# Designing a minibinder against DdrOP3

This site on DdrOP3, an HTH-type transcriptional regulator from the Terrabacteria group, poses a problem of mixed chemistry. Nonpolar side chains lie among acidic residues and exposed backbone, so a binder has to cover greasy surface without stranding polar groups away from water. All structures and changes in binding described here come from computation, and none has been measured in the lab.

Target sequence: MDERAKQILGRRVEETRKALGISKVDFCVAAGISRPYLDRIEDGTANFTLKVLFKIAPALGMTVSELLEGIE

Starting binder: SRSRRPVSRRTRRRFVRKVRRFIRALRRAGDRLGRIFARNAELQLRRVEALGGRLTRADFRGYLEAFRLLQEAARDARRRLAA

The two are predicted to dock like this:
């Protein structure tokens, strides 16, 4: 995943989480990921695996396909 | 996925009932973990219901997977608290 894709996805995760009113603590619980990893995701510096995307999308109420819309 | 065929109303309604049952069980727990996961399940339910009869087979497979993973996450979170 290239640098721009990571940045776009990270902003999308953060913006969607915030729009839904979900704290980072609660989001990490729901997604089953660590707080430092969520921080890297939202900062656009995390390397995404398919496994992690399948954890994040449900915690946002989305499918992986919806989460990745428009990202190449 | 290019599968644009809609899923049947019966299949969609059966899924909705499963998600609602899960939400009720989470709320009966009465704790913070229950509230967190009930909220996430409600978000998934809301998206499925908004699509209604336009829910394609591809979308539905995605929501089935998302729901299964959410249930697994809830069980994992409960185990971490019990430890």
């Amino acid at each position: 995943m290239d640098e721009r894709a990571k940045q776009i996805l990270g902003r999308r995760v953060e913006e969607t989480r915030k729009a839904l009113g979900i704290s980072k603590v609660d989001f990490c619980v729901a997604a089953g990921i660590s707080r430092p990893y969520l921080d890297r995701i939202e900062d656009g510096t995390a390397n995404f695996t398919l496994k992690v995307l399948f954890k994040i999308a449900p915690a946002l109420g989305m499918t992986v396909s919806e989460l990745l819309e428009g990202i190449e | 996925s290019r599968s644009r065929r809609p899923v049947s109303r019966r299949t969609r309604r059966r899924f909705v009932r499963k998600v609602r049952r899960f939400i009720r069980a989470l709320r009966r727990a009465g704790d913070r973990l229950g509230r967190i996961f009930a909220r996430n399940a409600e978000l998934q339910l809301r998206r499925v219901e908004a699509l209604g009869g336009r829910l394609t087979r591809a979308d539905f497979r995605g929501y089935l997977e998302a729901f299964r993973l959410l249930q697994e996450a809830a069980r994992d979170a409960r185990r971490r608290l019990a430890a």

The binder faces the target with its second and third helices. Each mutant is built on the best design so far and compared with it.

## 1. I36F/A66E

Binder Ile36, in helix 2, rests against target Asp26 and Val29, while Ala66, in helix 3, meets target Pro58. The I36F/A66E variant is predicted to bind far less tightly than the starting design and is dropped. It cannot be placed reliably on the target. A rigid ring may crowd position 36, or a carboxylate may be costly to bury against proline.

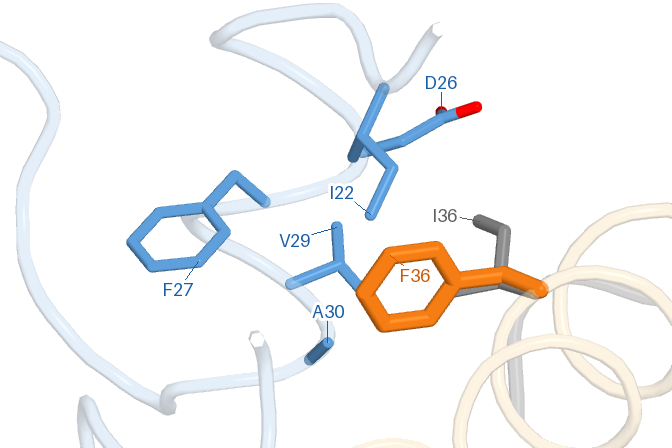
I36F overlaid on the earlier pose near target Asp26, Val29 and Ala30, with the old side chain gray, the new one orange and target residues blue. Each close-up shows one of several predicted models, with close polar atoms joined by dashes; a bond that most other predictions lack is treated as absent in the text.

## 2. R39E/E65R

Binder Arg39 hydrogen-bonds to the backbone of target Leu20, and Glu65 lies against target Phe54. The modelled interface after R39E/E65R is less stable, so the starting design stays. The new contacts are uncertain, but glutamate cannot donate a hydrogen bond to a backbone carbonyl as arginine can, which makes position 39 a plausible cause.

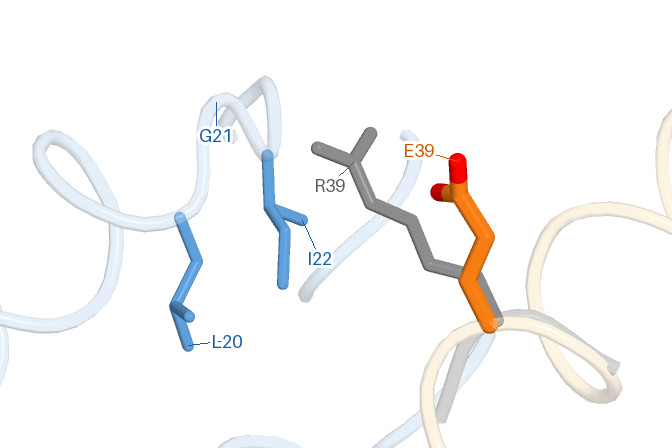
R39E superimposed on the earlier pose, beside target Leu20, Gly21 and Ile22.

## 3. Q44M/L69P

Binder Gln44 hydrogen-bonds to the target's Pro58 backbone and touches its Gly61, while binder Leu69 covers target Phe54 and Pro58. Once Q44M/L69P is made, the binder is expected to grip far more loosely, and the mutant is discarded. No dependable complex emerges. Proline is the likelier culprit, since it lacks the amide hydrogen that a helix needs and could distort helix 3.

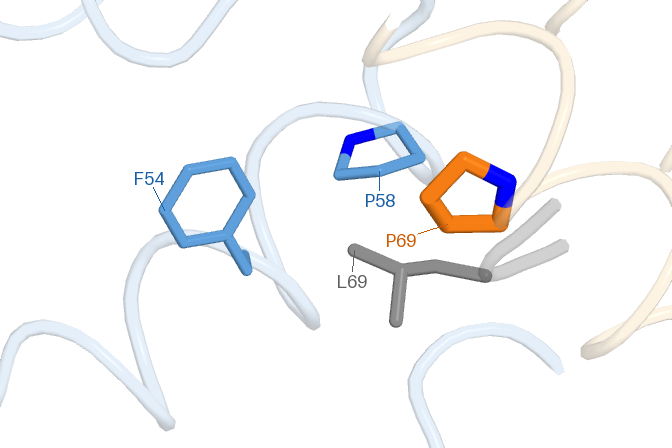
L69P with target Phe54 and Pro58.

## 4. F37W/R39L/D59N

Binder Phe37 sits on target Val29 and Ala30, Arg39 bonds to the target's Leu20 backbone, and Asp59 only grazes target Thr63. Our model estimates that F37W/R39L/D59N greatly diminishes binding, and none of the three is kept. The binding geometry is unresolved. Tryptophan may be too broad for this patch, and leucine gives up a hydrogen-bond donor, but their effects cannot be separated.

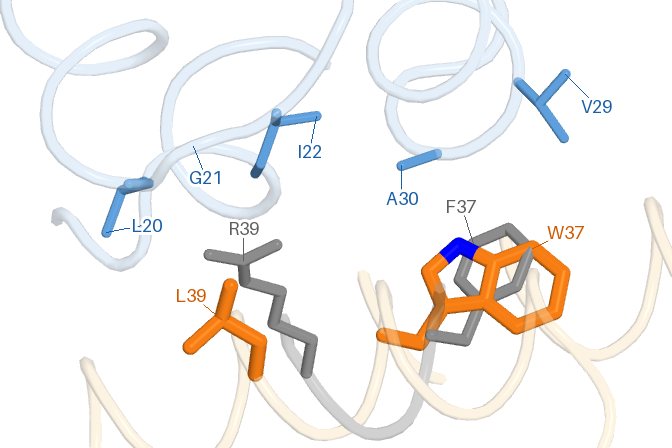
F37W and R39L near target Leu20, Val29 and Ala30.

## 5. Q44M/A73Q

Binder Gln44 engages the target's Pro58 backbone and Gly61, whereas Ala73, in helix 3, scarcely reaches target Ala30. For Q44M/A73Q, the computed call is far better, and both substitutions are carried forward.

Gln73 now hydrogen-bonds to the backbone of target Lys55, and Met44 stays against target Gly61 without the old hydrogen bond. Elsewhere, binder Leu70 gains contact with target Pro58 and Arg80 bonds to the target's Val29 backbone, while Arg47 loses its bond to the target's Gly61 backbone. Glutamine probably spans a gap that alanine cannot, anchoring more of helix 3, though methionine may share the credit.

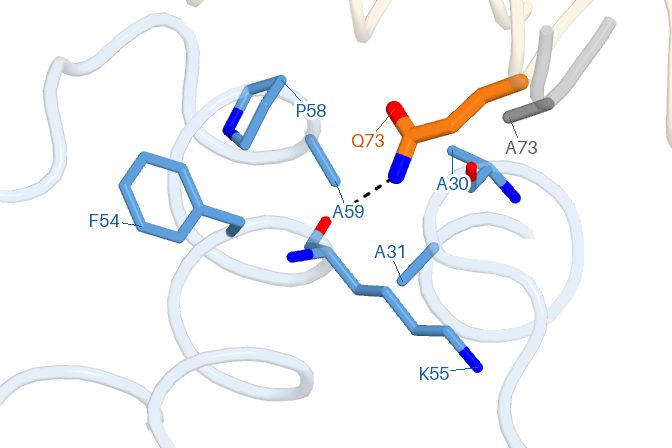
A73Q among target Ala30, Lys55 and Pro58.

## 6. I36W/Q73F

Binder Ile36 touches target Asp26, and Gln73 holds the target's Lys55 backbone. The I36W/Q73F variant is predicted to bind much less tightly than the best design so far and is set aside. Its placement is too uncertain to show contacts. Phenylalanine cannot replace glutamine's hydrogen bond, and a second setback involving an aromatic residue at position 36 suggests limited room there.

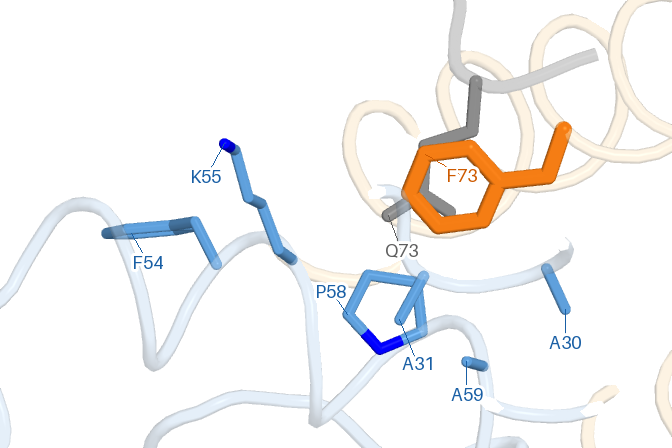
Q73F beside target Ala30, Phe54 and Lys55.

## 7. F37W/R47L/L70V

Binder Phe37, Arg47 and Leu70 lean on target Ala30, Met62 and Pro58, respectively. The computed interface after F37W/R47L/L70V is far less stable, and the mutant is dropped. No trustworthy arrangement is found. Tryptophan may again be too large, while the shorter side chains at positions 47 and 70 may fail to reach their partners.

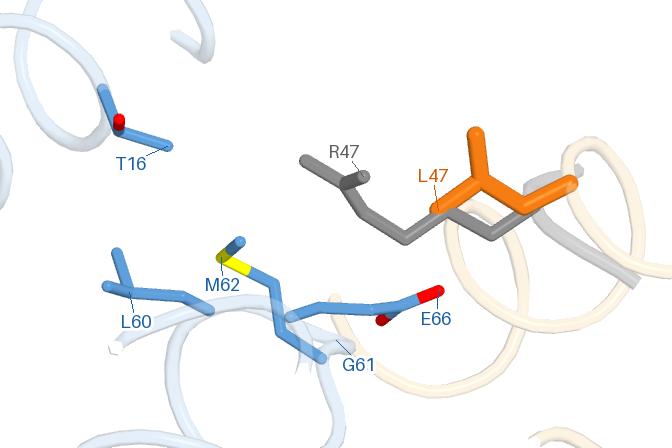
R47L laid over the earlier pose, near target Gly61, Met62 and Glu66.

## 8. Y63F/L69R

Binder Tyr63 lies against target Thr63 and Glu66, hydrogen-bonding to the latter, and Leu69 covers target Phe54 and Pro58. With Y63F/L69R, the binder is expected to hold the target more loosely, so neither substitution is retained.

Both new side chains keep the same neighbours, and binder Arg47 gains a salt bridge to target Glu66, but the tyrosine's hydrogen bond disappears. The missing hydroxyl, or a charge placed on a nonpolar patch, may outweigh the gain.

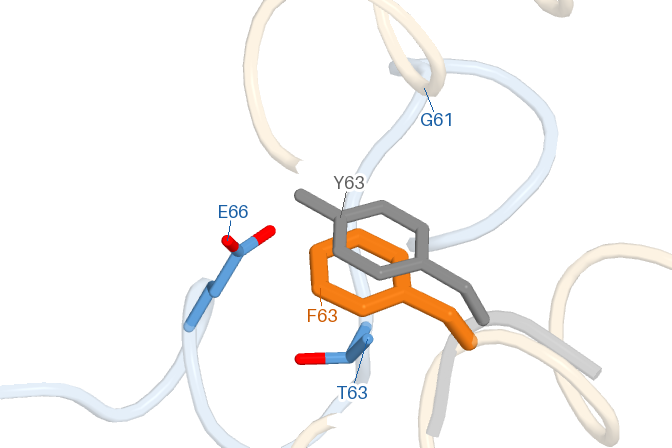
Y63F with target Gly61, Thr63 and Glu66.

## 9. L43S/Y63E/R80Y

Binder Leu43 contacts target Leu20, Tyr63 engages target Thr63 and Glu66, and Arg80 bonds to the target's Val29 backbone. Our model estimates that L43S/Y63E/R80Y sharply reduces binding, and the mutant is discarded. There is no reliable structure, and each change is suspect: serine offers little reach, glutamate could repel target Glu66, and tyrosine may miss the backbone that arginine reaches.

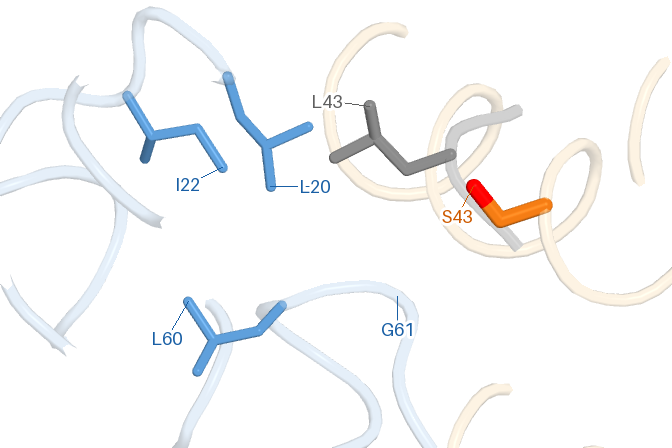
L43S near target Leu20, Ile22 and Leu60.

## 10. M44Y/Q73F

Binder Met44 lies over target Gly61, and Gln73 bonds to the target's Lys55 backbone. The prediction for M44Y/Q73F is far worse, leaving the best design so far unchanged. The binder's position is poorly defined. Both mutants containing Phe73 fare badly, consistent with a need for the glutamine amide, although tyrosine could also crowd the target's loop.

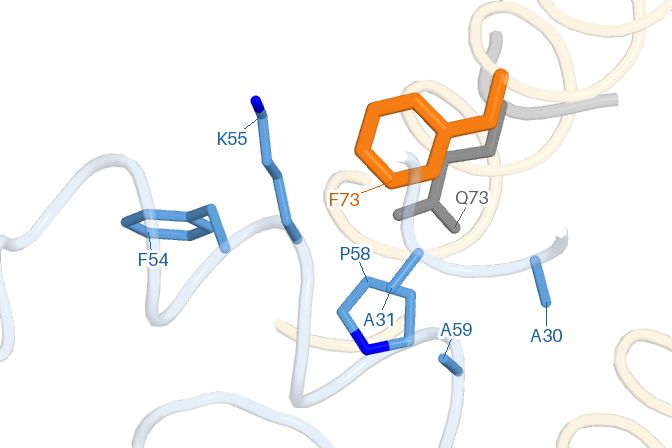
Q73F with target Lys55, Pro58 and Ala59.

## 11. L43N/R75A

Binder Leu43, in helix 2, touches target Leu20, while Arg75, in helix 3, has no lasting contact with the target. The L43N/R75A variant is predicted to bind far more tightly and becomes the best design so far.

Asn43 still touches target Leu20 and adds a hydrogen bond to the target's Leu60 backbone. Binder Arg47 also gains a salt bridge with target Glu66. Asparagine is close to leucine in size, so it plausibly fills the same space while satisfying a backbone polar group. Ala75 has no steady partner, though an indirect contribution remains possible.

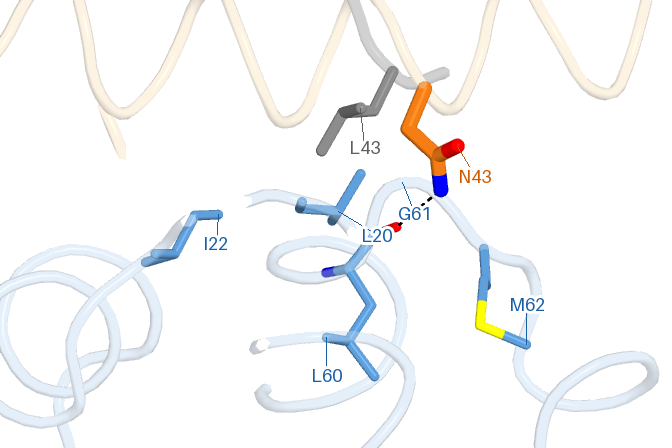
L43N beside target Leu20, Leu60 and Gly61.

## 12. N40D/R80H

Binder Asn40 sits against target Ala59 and hydrogen-bonds to its backbone, while Arg80 bonds to that of target Val29. The modelled interface after N40D/R80H is much less stable, and the pair is dropped. No credible bound arrangement results. Aspartate keeps asparagine's shape but trades its donor for a negative charge, a poor match for a carbonyl, and histidine may be too short to replace arginine.

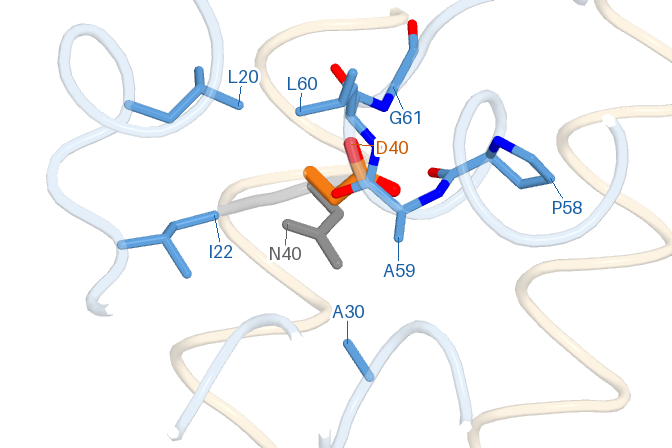
N40D overlaid on the earlier pose, near target Ile22, Ala59 and Leu60.

## 13. R39I/M44R

Binder Arg39 now only brushes target Leu20, Gly21 and Ile22, and Met44 rests on target Gly61. Once R39I/M44R is made, the predicted grip is far looser, so neither change is kept. The complex is unresolved, and the modest earlier contacts do not explain so large a loss. Branching near the backbone makes isoleucine a poorer helix former, and arginine may be costly to bury against the loop.

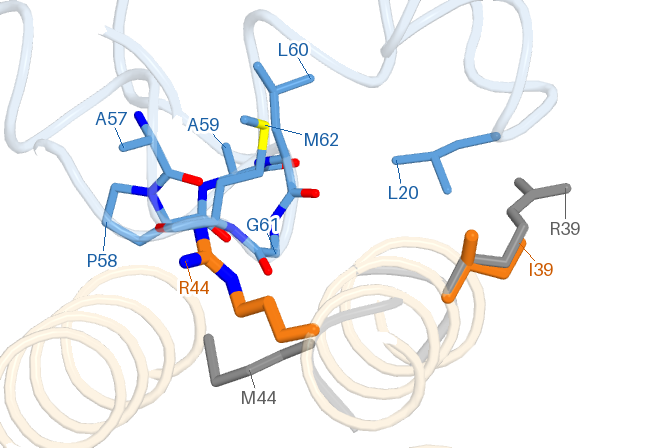
R39I and M44R superimposed on the earlier pose, with target Leu20, Pro58 and Gly61.

## 14. N40Q/M44Q/L69F

Binder Asn40 bonds to the target's Ala59 backbone, Met44 meets target Gly61, and Leu69 covers target Phe54 and Pro58. Our model estimates that N40Q/M44Q/L69F diminishes binding, and the mutant is set aside.

Gln40 keeps the hydrogen bond and also reaches target Ile22, Gln44 makes a main-chain hydrogen bond with target Gly61, and Phe69 retains leucine's partners. Binder Ala66, however, loses contact with target Thr63. The contacts do not clearly explain the decline, though larger side chains may nudge helix 3 out of place.

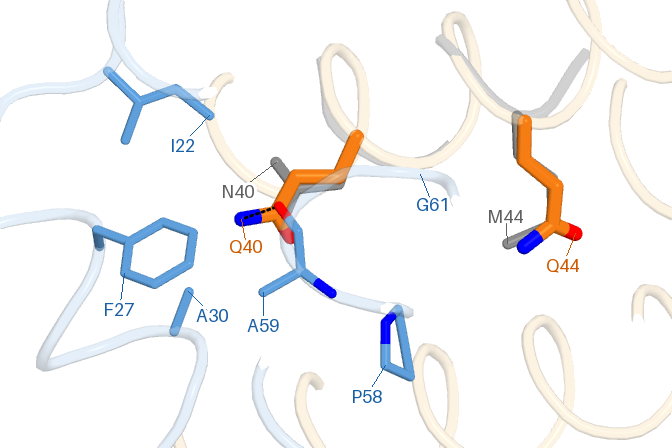
N40Q and M44Q near target Ile22, Ala59 and Gly61.

## 15. I36L/E65R/A66S

Binder Ile36 contacts target Asp26, Glu65 only skims target Phe54, and Ala66 touches target Thr63. For I36L/E65R/A66S, the computed call is better, and all three substitutions are carried forward.

Leu36 spreads across target Ile22, Asp26 and Ala30, and Arg65 lies against target Phe54. Ser66 meets target Pro58 and hydrogen-bonds to the target's Met62 backbone. Leucine's more distant branch may fit better, arginine pairs well with aromatic rings, and serine adds a hydroxyl with little bulk, but no contribution is isolated. The presence of E65R here also points toward R39E as the liability in mutant 2.

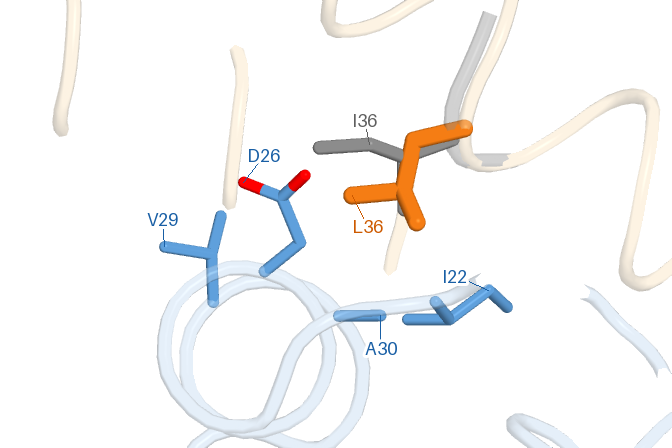
I36L among target Ile22, Asp26, Val29 and Ala30.

## 16. R32S/N43R/A75R

Binder Arg32 forms a salt bridge with target Asp26, Asn43 engages the target's Leu20 and its Leu60 backbone, and Ala75 has no regular partner. The R32S/N43R/A75R variant is predicted to bind far less tightly and is discarded.

Neither Ser32 nor Arg75 holds a steady contact. Arg43 preserves asparagine's interactions and reaches target Thr16, but binder Ser66 loses contact with target Pro58. The missing salt bridge is a likely cost, perhaps compounded by bulk at position 43.

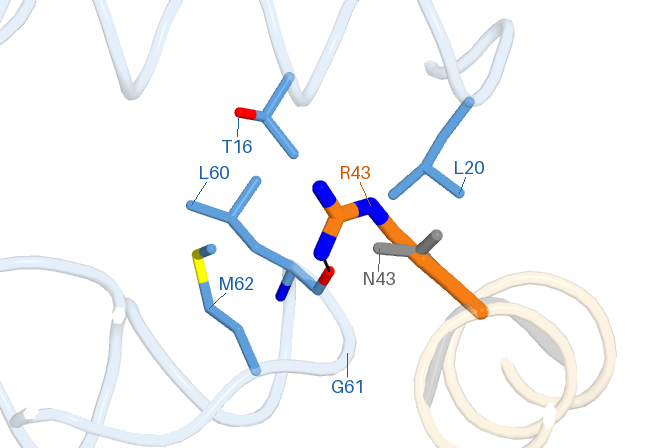
N43R with target Thr16, Leu20 and Leu60.

## 17. N40W/L69W

Binder Asn40 holds the backbone of target Ala59, and Leu69 sits over target Phe54 and Pro58. The predicted interface after N40W/L69W is far less stable, and the mutant is dropped. It has no well-defined position on the target. Two large indole rings may prevent close approach, and tryptophan is unlikely to reproduce asparagine's hydrogen bond.

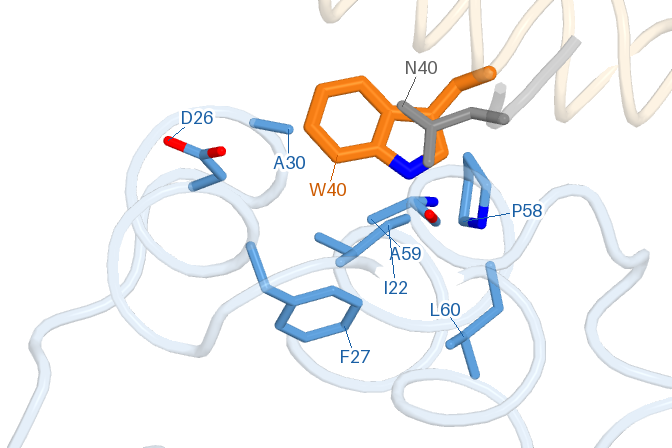
N40W near target Ile22, Ala30 and Ala59.

## What this target wants from a binder

The best design overall is mutant 15, which carries I36L/L43N/Q44M/E65R/A66S/A73Q/R75A. It is predicted to bind far better than the starting design, and its interface is modelled with confidence.

Final binder: SRSRRPVSRRTRRRFVRKVRRFIRALRRAGDRLGRLFARNAENMLRRVEALGGRLTRADFRGYLRSFRLLQEQAADARRRLAA

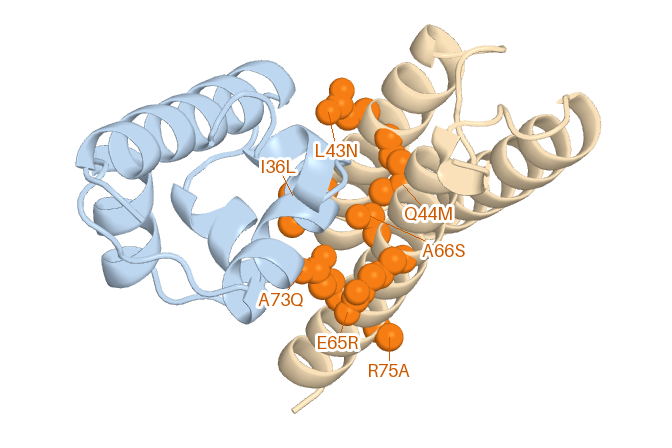
The final complex, with the target pale blue, the binder pale orange and side chains that differ from the start as orange spheres.

The predictions favor polar side chains that reach the target's exposed backbone. Binder Asn40, Asn43, Ser66 and Gln73 bond to target Ala59, Leu60, Met62 and Lys55, respectively, while binder Arg39 and Arg80 reach the backbone of target Gly21 and Val29. The target's acids have partners too, with binder Arg32 at target Asp26 and binder Arg47 and Tyr63 at target Glu66.

For nonpolar contact, the predictions favor binder Leu36 and Phe37 around target Ala30, Met44 over target Gly61, and Leu69 and Leu70 against target Pro58. Binder Arg65 joins Leu69 on target Phe54.

They disfavor larger aromatic residues at binder positions 36, 37, 40, 44, 69 and 73, acids at 39, 40, 63 and 66, proline or arginine at 69, arginine at 43 or 44, and removal of Arg32. Every mutant combines substitutions, so these individual preferences remain inferences. Together they point toward adding hydrogen bonds to the target's backbone while keeping the surrounding nonpolar side chains moderate in size.